# Editing a minibinder against a fungal cyclin-domain protein

The target is a cyclin N-terminal domain-containing protein from the fungus Plectosphaerella cucumerina, and the sequence may cover just one domain.

Target sequence: MLATQFNVEALHILLAQPVSTDMISHLAAAASGMVDGGPELALGLPRLPSFEEFISHLSAQPEITTPIIMSALVYLERLKRKMVPLKRPHSAGYRLFLAALVLSFKYNNDVQYTIRAWSEMSCMLTQNHAFWLDCDTIKTTERQVLRLLGWDLSISEEALLHELEPLLAPIRQQLLRRQAWRLV

Our 63-residue minibinder starts as: PLTLAERYPNKGKSPAEMTPIERLADKQARRAPLIRRYKAGSERDSFDAGYRATLRDMGDDDE

The predicted pose of the binder on its target:
Amino acid sequence: MLATQFNVEALHILLAQPVSTDMISHLAAAASGMVDGGPELALGLPRLPSFEEFISHLSAQPEITTPIIMSALVYLERLKRKMVPLKRPHSAGYRLFLAALVLSFKYNNDVQYTIRAWSEMSCMLTQNHAFWLDCDTIKTTERQVLRLLGWDLSISEEALLHELEPLLAPIRQQLLRRQAWRLV
Amino acid sequence: PLTLAERYPNKGKSPAEMTPIERLADKQARRAPLIRRYKAGSERDSFDAGYRATLRDMGDDDE
């Protein structure tokens, strides 16, 4: 099928792009799918960021590139499949996402941050937000996620293609249209 | 299914010669031994109590 012939090219194009709002939205959706989520859980907690705001905040770091966040998405989706059928409290979404990102950064990148640096980067103190994850929480959750993933952080091309399909499909459509134009 | 490291083995390419997926595969290959070392250190720590507490905290308790 013609669509599959562009999979690797589309993946190459996607991973070379800067972090986009669509990528952030897909990560936020993955985190939301693991928790009993929504604005109602946040009632009475007036300074919690949305998952999109939290993920966007962390992704502003220049070393957190598209390959890093897409690898984190693969880990988060893998973790989600292991944690069904019970959803966790809403607050777990921040911890689980950050743990997936920390593991992705640690094992798919040369640059490393300390746990203290991650804790400081997690801090969102604005007029609208008062949120922070301490070092012990980050360290404990990292260990928990590693154990649930069976100590396997390897990524296959198939996993990338599967998990990134919503982001890859528009790129493949552009490539197919370009090819079809040449054949006419 | 093949891992990225198995599918895209580094054969002496510089980073400038690599595609983004090849660079990711190279990083995975270089970091794989660290996962094994980290697991061994974790197994020397208190295992059963910590693992079960983790599963209960996350709502995934299958004891």

The site is a largely helical surface that includes target Tyr107, Asn108 and Trp151. The binder lays its first helix across these residues and its opening loop along target Ser154 to Glu157. All structures and outcomes here are computed estimates that only experiments could confirm. Each mutant is made from, and compared with, the best design so far, called the incumbent.

## R31Y and F47D

Binder Arg31, in the first helix, hydrogen-bonds to the backbone of target Lys106 and rests on Tyr107. Binder Phe47, in the second helix, touches target Arg147. Should this pair of edits be avoided?

Prediction: Yes, modelled binding drops.

Tyr31 keeps the Tyr107 contact without the hydrogen bond, and Asp47 has no steady partner. Either loss could be responsible.

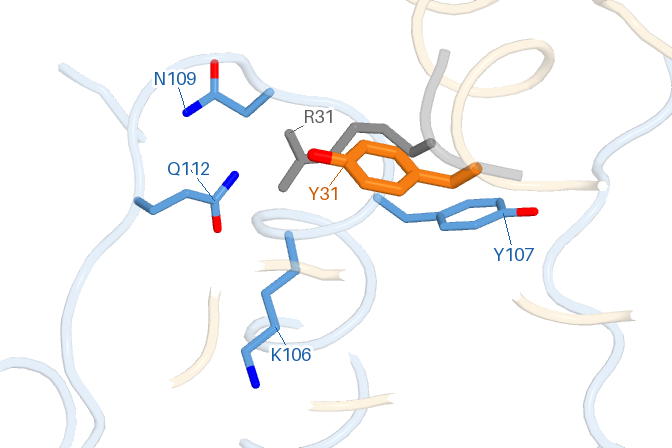
R31Y near target Lys106 and Tyr107, with the old side chain gray, the new one orange and target residues blue. In every panel, a dashed line is a polar contact in that particular model; some don't hold up in repeat predictions, and the text doesn't count them.

## Y38E

Binder Tyr38, in the first helix, lies against target Leu146 and Trp151. Does the Y38E mutant hold on as well as the incumbent?

Prediction: Yes, and it is expected to hold even better.

Glu38 keeps only Trp151, while binder Leu34 now meets target Tyr107. The contacts do not clearly explain the gain. Y38E is carried forward.

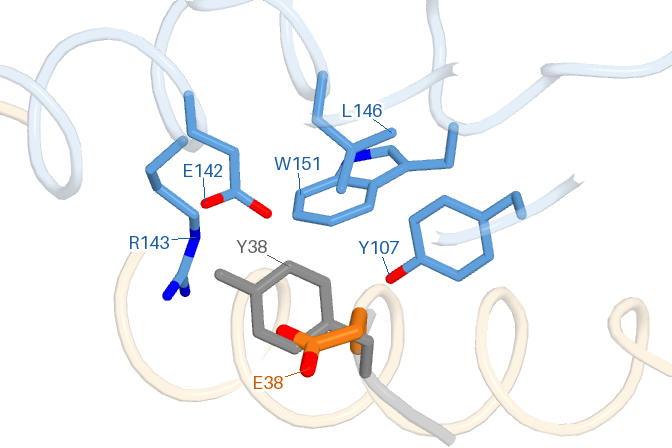
Y38E with target Arg143, Leu146 and Trp151.

## D62W and E63S

Neither of the binder's last two residues touches the target steadily. Is binding gained or reduced with D62W and E63S?

Prediction: Neither; computed binding is about the same.

The replacements find no steady partners either, so the large tryptophan presumably has nothing to bury itself against. The incumbent stays.

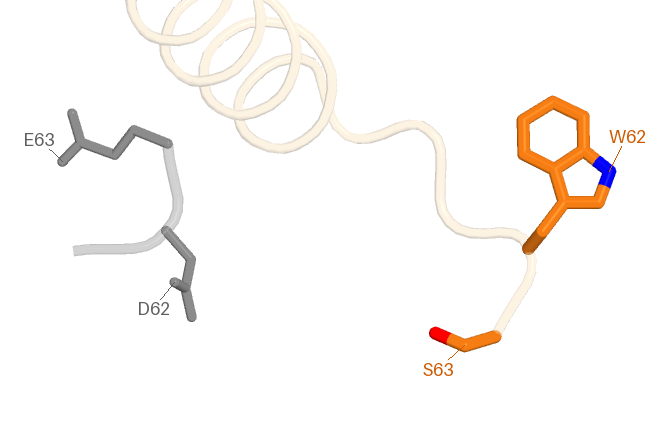
D62W and E63S, with the old binder laid onto the new pose and no target residue close enough to draw.

## I35F

Binder Ile35, in the first helix, sits against target Tyr107, Trp151 and Leu153. Suppose we are deciding whether to order I35F. Does it bind better or worse than the incumbent?

Prediction: Worse; modelled binding drops sharply.

Phe35 trades Trp151 for target Lys106, and binder Gln28 loses its hydrogen bond to target Tyr75. In these surroundings, the ring may be too bulky to fit without disturbing its neighbors.

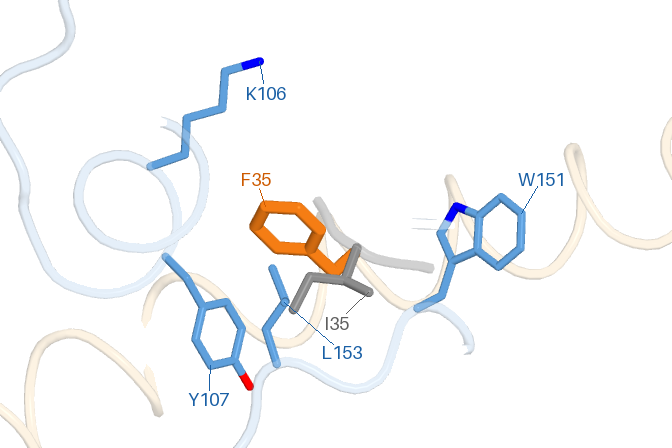
I35F among target Lys106, Tyr107, Trp151 and Leu153.

## L24T and M58W

Binder Leu24, in the first helix, leans on target Asn108, while binder Met58, in the second, has no steady contact. Would you expect L24T with M58W to improve on the incumbent?

Prediction: No, it is a large step backward.

The mutant cannot be placed reliably on the target, so there are no new contacts to interpret, and neither edit can be singled out.

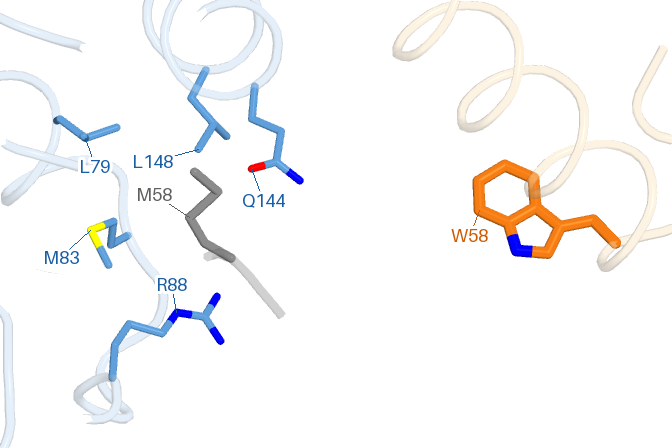
M58W, with the mutant laid onto the earlier pose near target Leu79, Met83, Arg88, Gln144 and Leu148.

## I35F and Y51Q

Binder Ile35 still touches target Tyr107, Trp151 and Leu153, and binder Tyr51, in the second helix, touches nothing steadily. True or false: I35F with Y51Q would boost affinity.

Prediction: False; computed affinity falls steeply.

Phe35 again loses Trp151, and Gln51 reaches target Leu148. The pose shifts, breaking the backbone hydrogen bond between binder Leu4 and target Ile155. Y51Q does not rescue the phenylalanine.

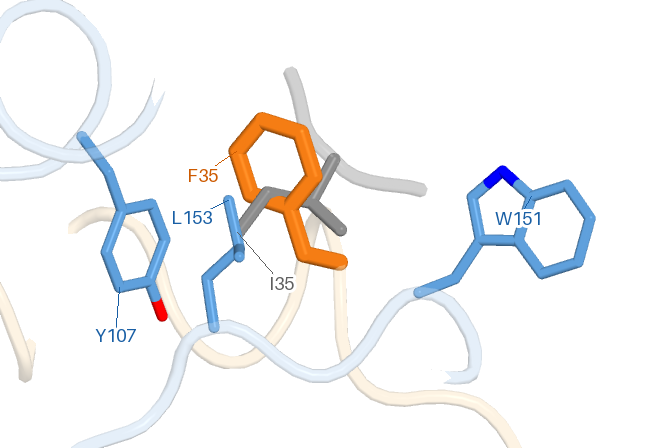
I35F beside target Tyr107, Trp151 and Leu153.

## L2N and S42Q

Binder Leu2, in the opening loop, only grazes target Ser156 to Glu158. Binder Ser42, late in the first helix, touches target Arg143 and Trp151. Should L2N with S42Q be avoided?

Prediction: Not necessarily; the pair is expected to be neutral.

Asn2 remains peripheral. Gln42 adds target Arg147, but binder Arg7 loses its salt bridge to target Glu158. These changes may cancel or simply matter little, and the incumbent stays.

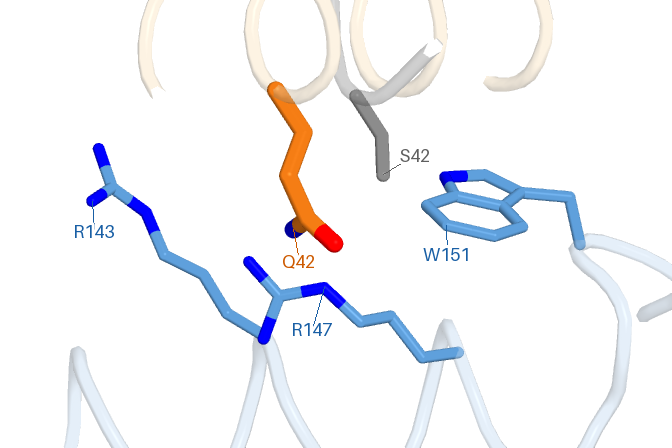
S42Q with target Arg143, Arg147 and Trp151.

## I35K

We return to binder Ile35, nestled among target Tyr107, Trp151 and Leu153. Does the I35K mutant hold on as well as the incumbent?

Prediction: No, its modelled hold is far weaker.

No trustworthy pose emerges. A likely reason is that lysine's charge would have to shed water to enter this hydrophobic patch.

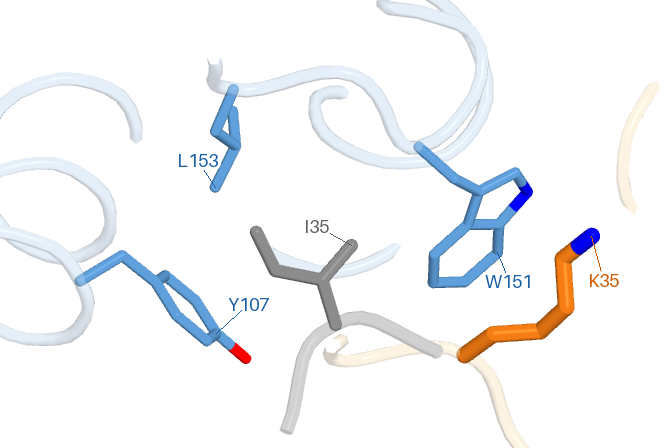
I35K, with the mutant laid onto the earlier pose beside target Tyr107, Trp151 and Leu153.

## T54Y

Binder Thr54, in the second helix, makes no lasting contact with the target. Is binding gained or reduced with T54Y?

Prediction: Gained, according to the model.

The pose shifts, and Tyr54 settles against target Lys106, Leu146 and Trp151 while hydrogen-bonding to Glu142. Tyrosine seems well suited here, offering a ring for the greasy surface and a hydroxyl for the acid beside it. T54Y joins Y38E in the incumbent.

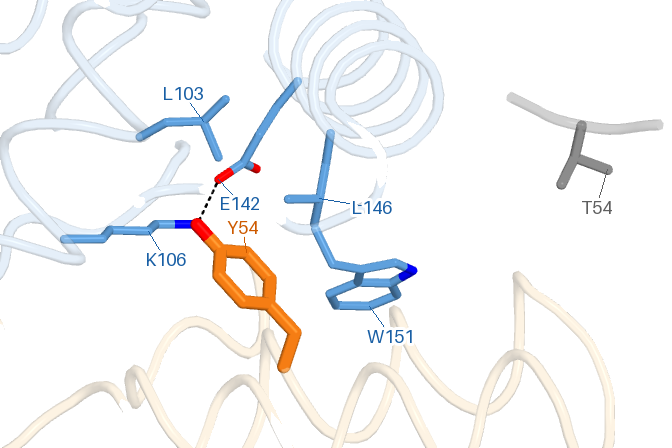
T54Y near target Lys106, Glu142, Leu146 and Trp151, with the old binder laid onto the new pose.

## R31Y

Binder Arg31 still hydrogen-bonds to the backbone of target Lys106 and touches Tyr107. If we order R31Y without an accompanying edit, should we expect better or worse binding than the incumbent's?

Prediction: Worse; computed binding drops.

Tyr31 retains only the contact with Tyr107. With the edit now isolated, the missing hydrogen bond is a plausible cause.

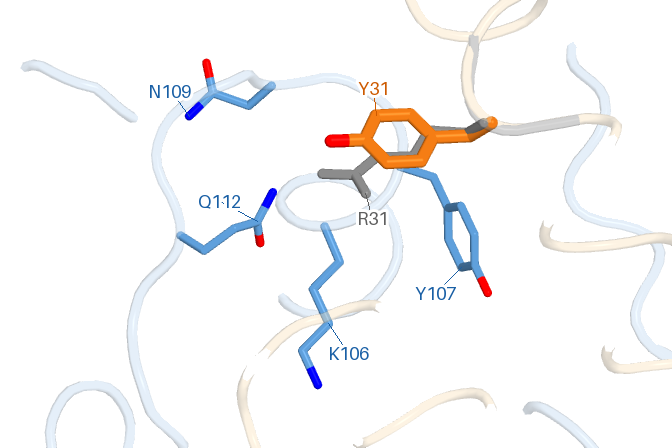
R31Y with target Lys106, Tyr107, Asn109 and Gln112.

## R31I

Now isoleucine replaces the same binder arginine, whose partners are target Lys106 and Tyr107. Is R31I predicted to improve on the incumbent?

Prediction: No, it is a step backward.

Ile31 touches Tyr107, but its side chain cannot hydrogen-bond. A new bond from binder Lys27 to the backbone of target Asn109 does not appear to compensate. Packing alone seems insufficient at position 31.

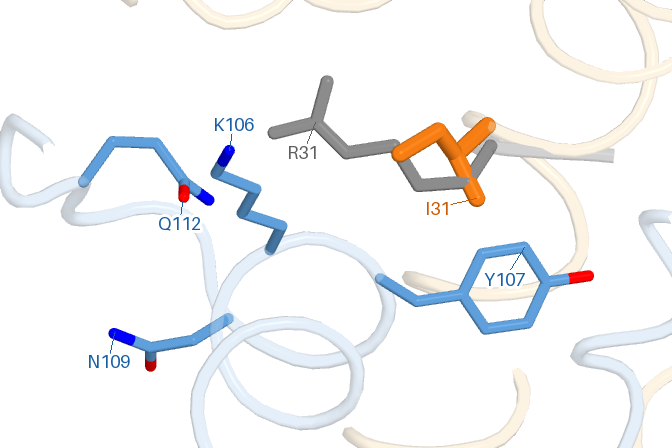
R31I with target Lys106, Tyr107, Asn109 and Gln112.

## R31H and I35F

Binder Arg31 bonds to the backbone of target Lys106 and touches Tyr107. One turn along the helix, binder Ile35 now touches target Tyr107 and Trp151. True or false: R31H with I35F would boost affinity.

Prediction: True, modelled affinity goes up.

His31 keeps Tyr107 and hydrogen-bonds to target Asp110 and the backbone of Asn109. Phe35 lies against target Tyr107, Leu146 and Leu153.

Why is phenylalanine acceptable now? The compact histidine may leave it room, or the shift that came with Tyr54 may have changed its surroundings. Neither edit is tested alone in this background, so the credit goes to the pair, and both are carried forward.

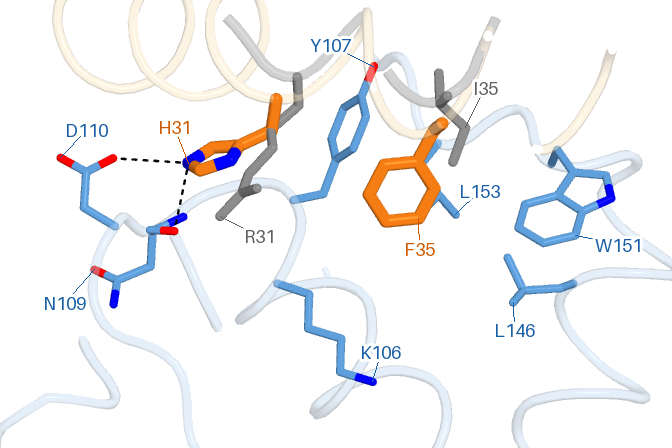
R31H and I35F with target Tyr107, Asn109, Asp110, Leu146 and Leu153.

## F47W and D60L

Binder Phe47 now contacts target Arg143, Leu146, Arg147 and Trp151. In the binder's tail, Asp60 touches target Thr114 and Ile115, hydrogen-bonding to the latter's backbone. Should F47W with D60L be avoided?

Prediction: Yes, computed binding drops heavily.

Neither replacement keeps a steady contact, and binder Tyr51 loses its bond to the backbone of target Lys139. Tryptophan may be too large, and leucine's side chain cannot hydrogen-bond, but their effects cannot be separated.

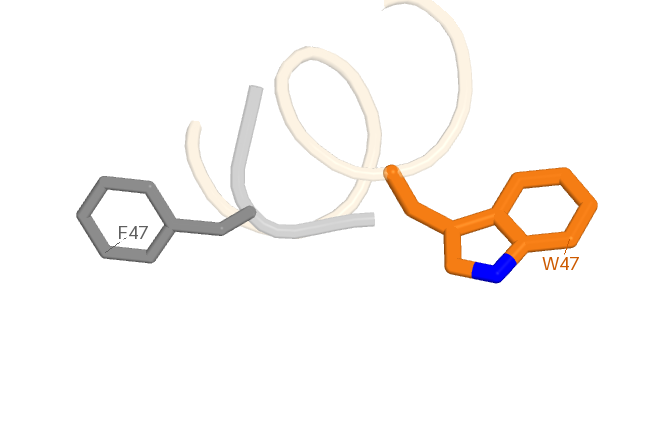
F47W, with the old binder laid onto the new pose and no target residue close enough to draw.

## K39L

Binder Lys39, in the first helix, rests on target Trp151. Does the K39L mutant hold on as well as the incumbent?

Prediction: No, it is expected to hold less well.

Leu39 has no steady contact, and binder Glu38 and Ser42 lose their contact and hydrogen bond, respectively, with Trp151. Lysine's long, flexible chain may lie along that ring in a way branched leucine cannot.

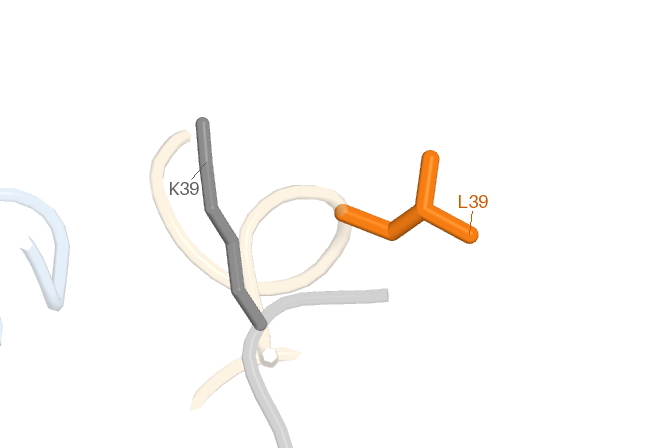
K39L, with the old binder laid onto the new pose and no target residue close enough to draw.

## H31R and F47D

Binder His31 touches target Tyr107 and bonds to Asn109 and Asp110, while binder Phe47 covers target Arg143, Leu146, Arg147 and Trp151. Is binding gained or reduced with H31R and F47D?

Prediction: Reduced, by a large computed margin.

Arg31 recovers the bond to the backbone of target Lys106 but gives up histidine's bonds. Asp47 merely brushes the target arginines, so opposite charge seems a poor substitute for the ring's packing. Either edit could contribute.

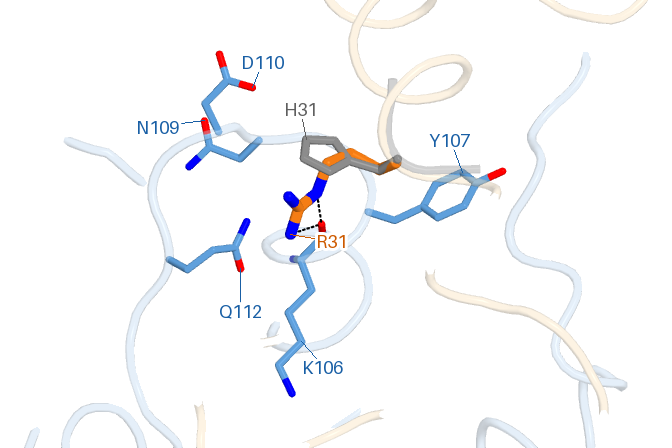
H31R with target Lys106, Tyr107, Asn109 and Asp110.

## D45S

Binder Asp45, at the end of the first helix, has no steady target partner. Suppose we order D45S. Does it bind better or worse than the incumbent?

Prediction: Neither; modelled binding is about the same.

Ser45 also stays clear of the target, which probably explains the indifference. The incumbent stays.

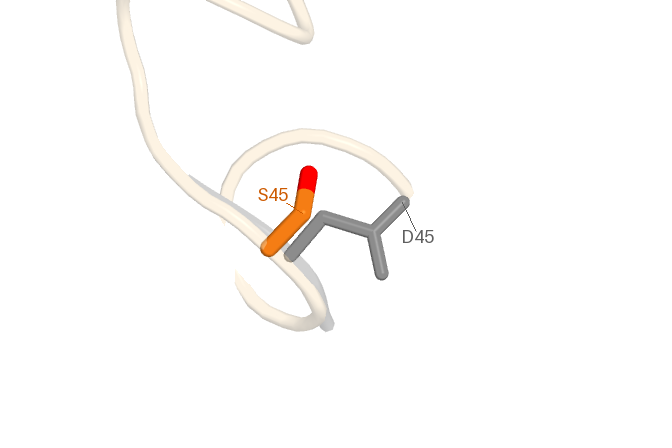
D45S, with no target residue close enough to draw.

## P20A

Binder Pro20, at the start of the first helix, touches target His12, Leu15 and Ala16. Would you expect P20A to improve on the incumbent?

Prediction: No, it is a step backward.

Ala20 loses His12, though that contact has lapsed before without harm. Binder Gln28 also loses its bond to the backbone of target Ile155, and contacts with target Trp151 thin out. Proline's rigidity may help seat the whole helix.

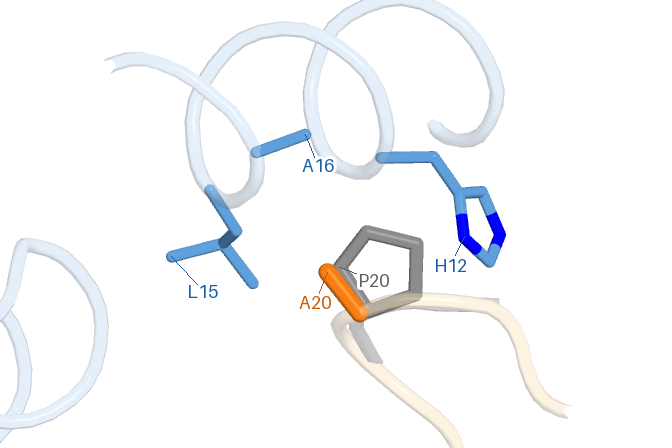
P20A with target His12, Leu15 and Ala16.

## What this target wants

The best design carries R31H, I35F, Y38E and T54Y. It has a confidently modelled interface and is predicted to bind far better than the starting design.

Final sequence: PLTLAERYPNKGKSPAEMTPIERLADKQARHAPLFRREKAGSERDSFDAGYRAYLRDMGDDDE

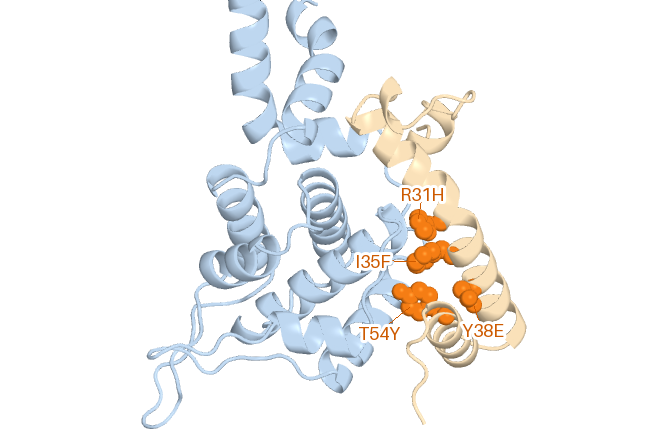
The final complex, with the target pale blue, the binder pale orange and the side chains that differ from the start shown as orange spheres.

The predictions favor covering target Tyr107, Leu146, Trp151 and Leu153 with hydrophobic groups from both binder helices. Binder position 35 needs a nonpolar side chain, with phenylalanine succeeding only alongside His31 and Tyr54. Phe47 packs at the same patch, and Tyr54 adds both a ring and a hydrogen bond to target Glu142.

Around that core, the predictions favor polar partners: a hydrogen-bonding side chain at binder position 31, glutamate over tyrosine at 38, and lysine over leucine at 39. Binder Pro20 is worth keeping. Binder Leu4 and Gln28 bond to the backbone of target Ile155, although neither is edited here.

The predictions argue against lysine at binder position 35, tyrosine or isoleucine at 31, and alanine at 20. Replacing binder Phe47, Leu24 or Asp60 also looks risky, though each is changed only in a pair. Binder positions 2, 42, 45, 62 and 63 tolerate the edits tried, with no predicted gain.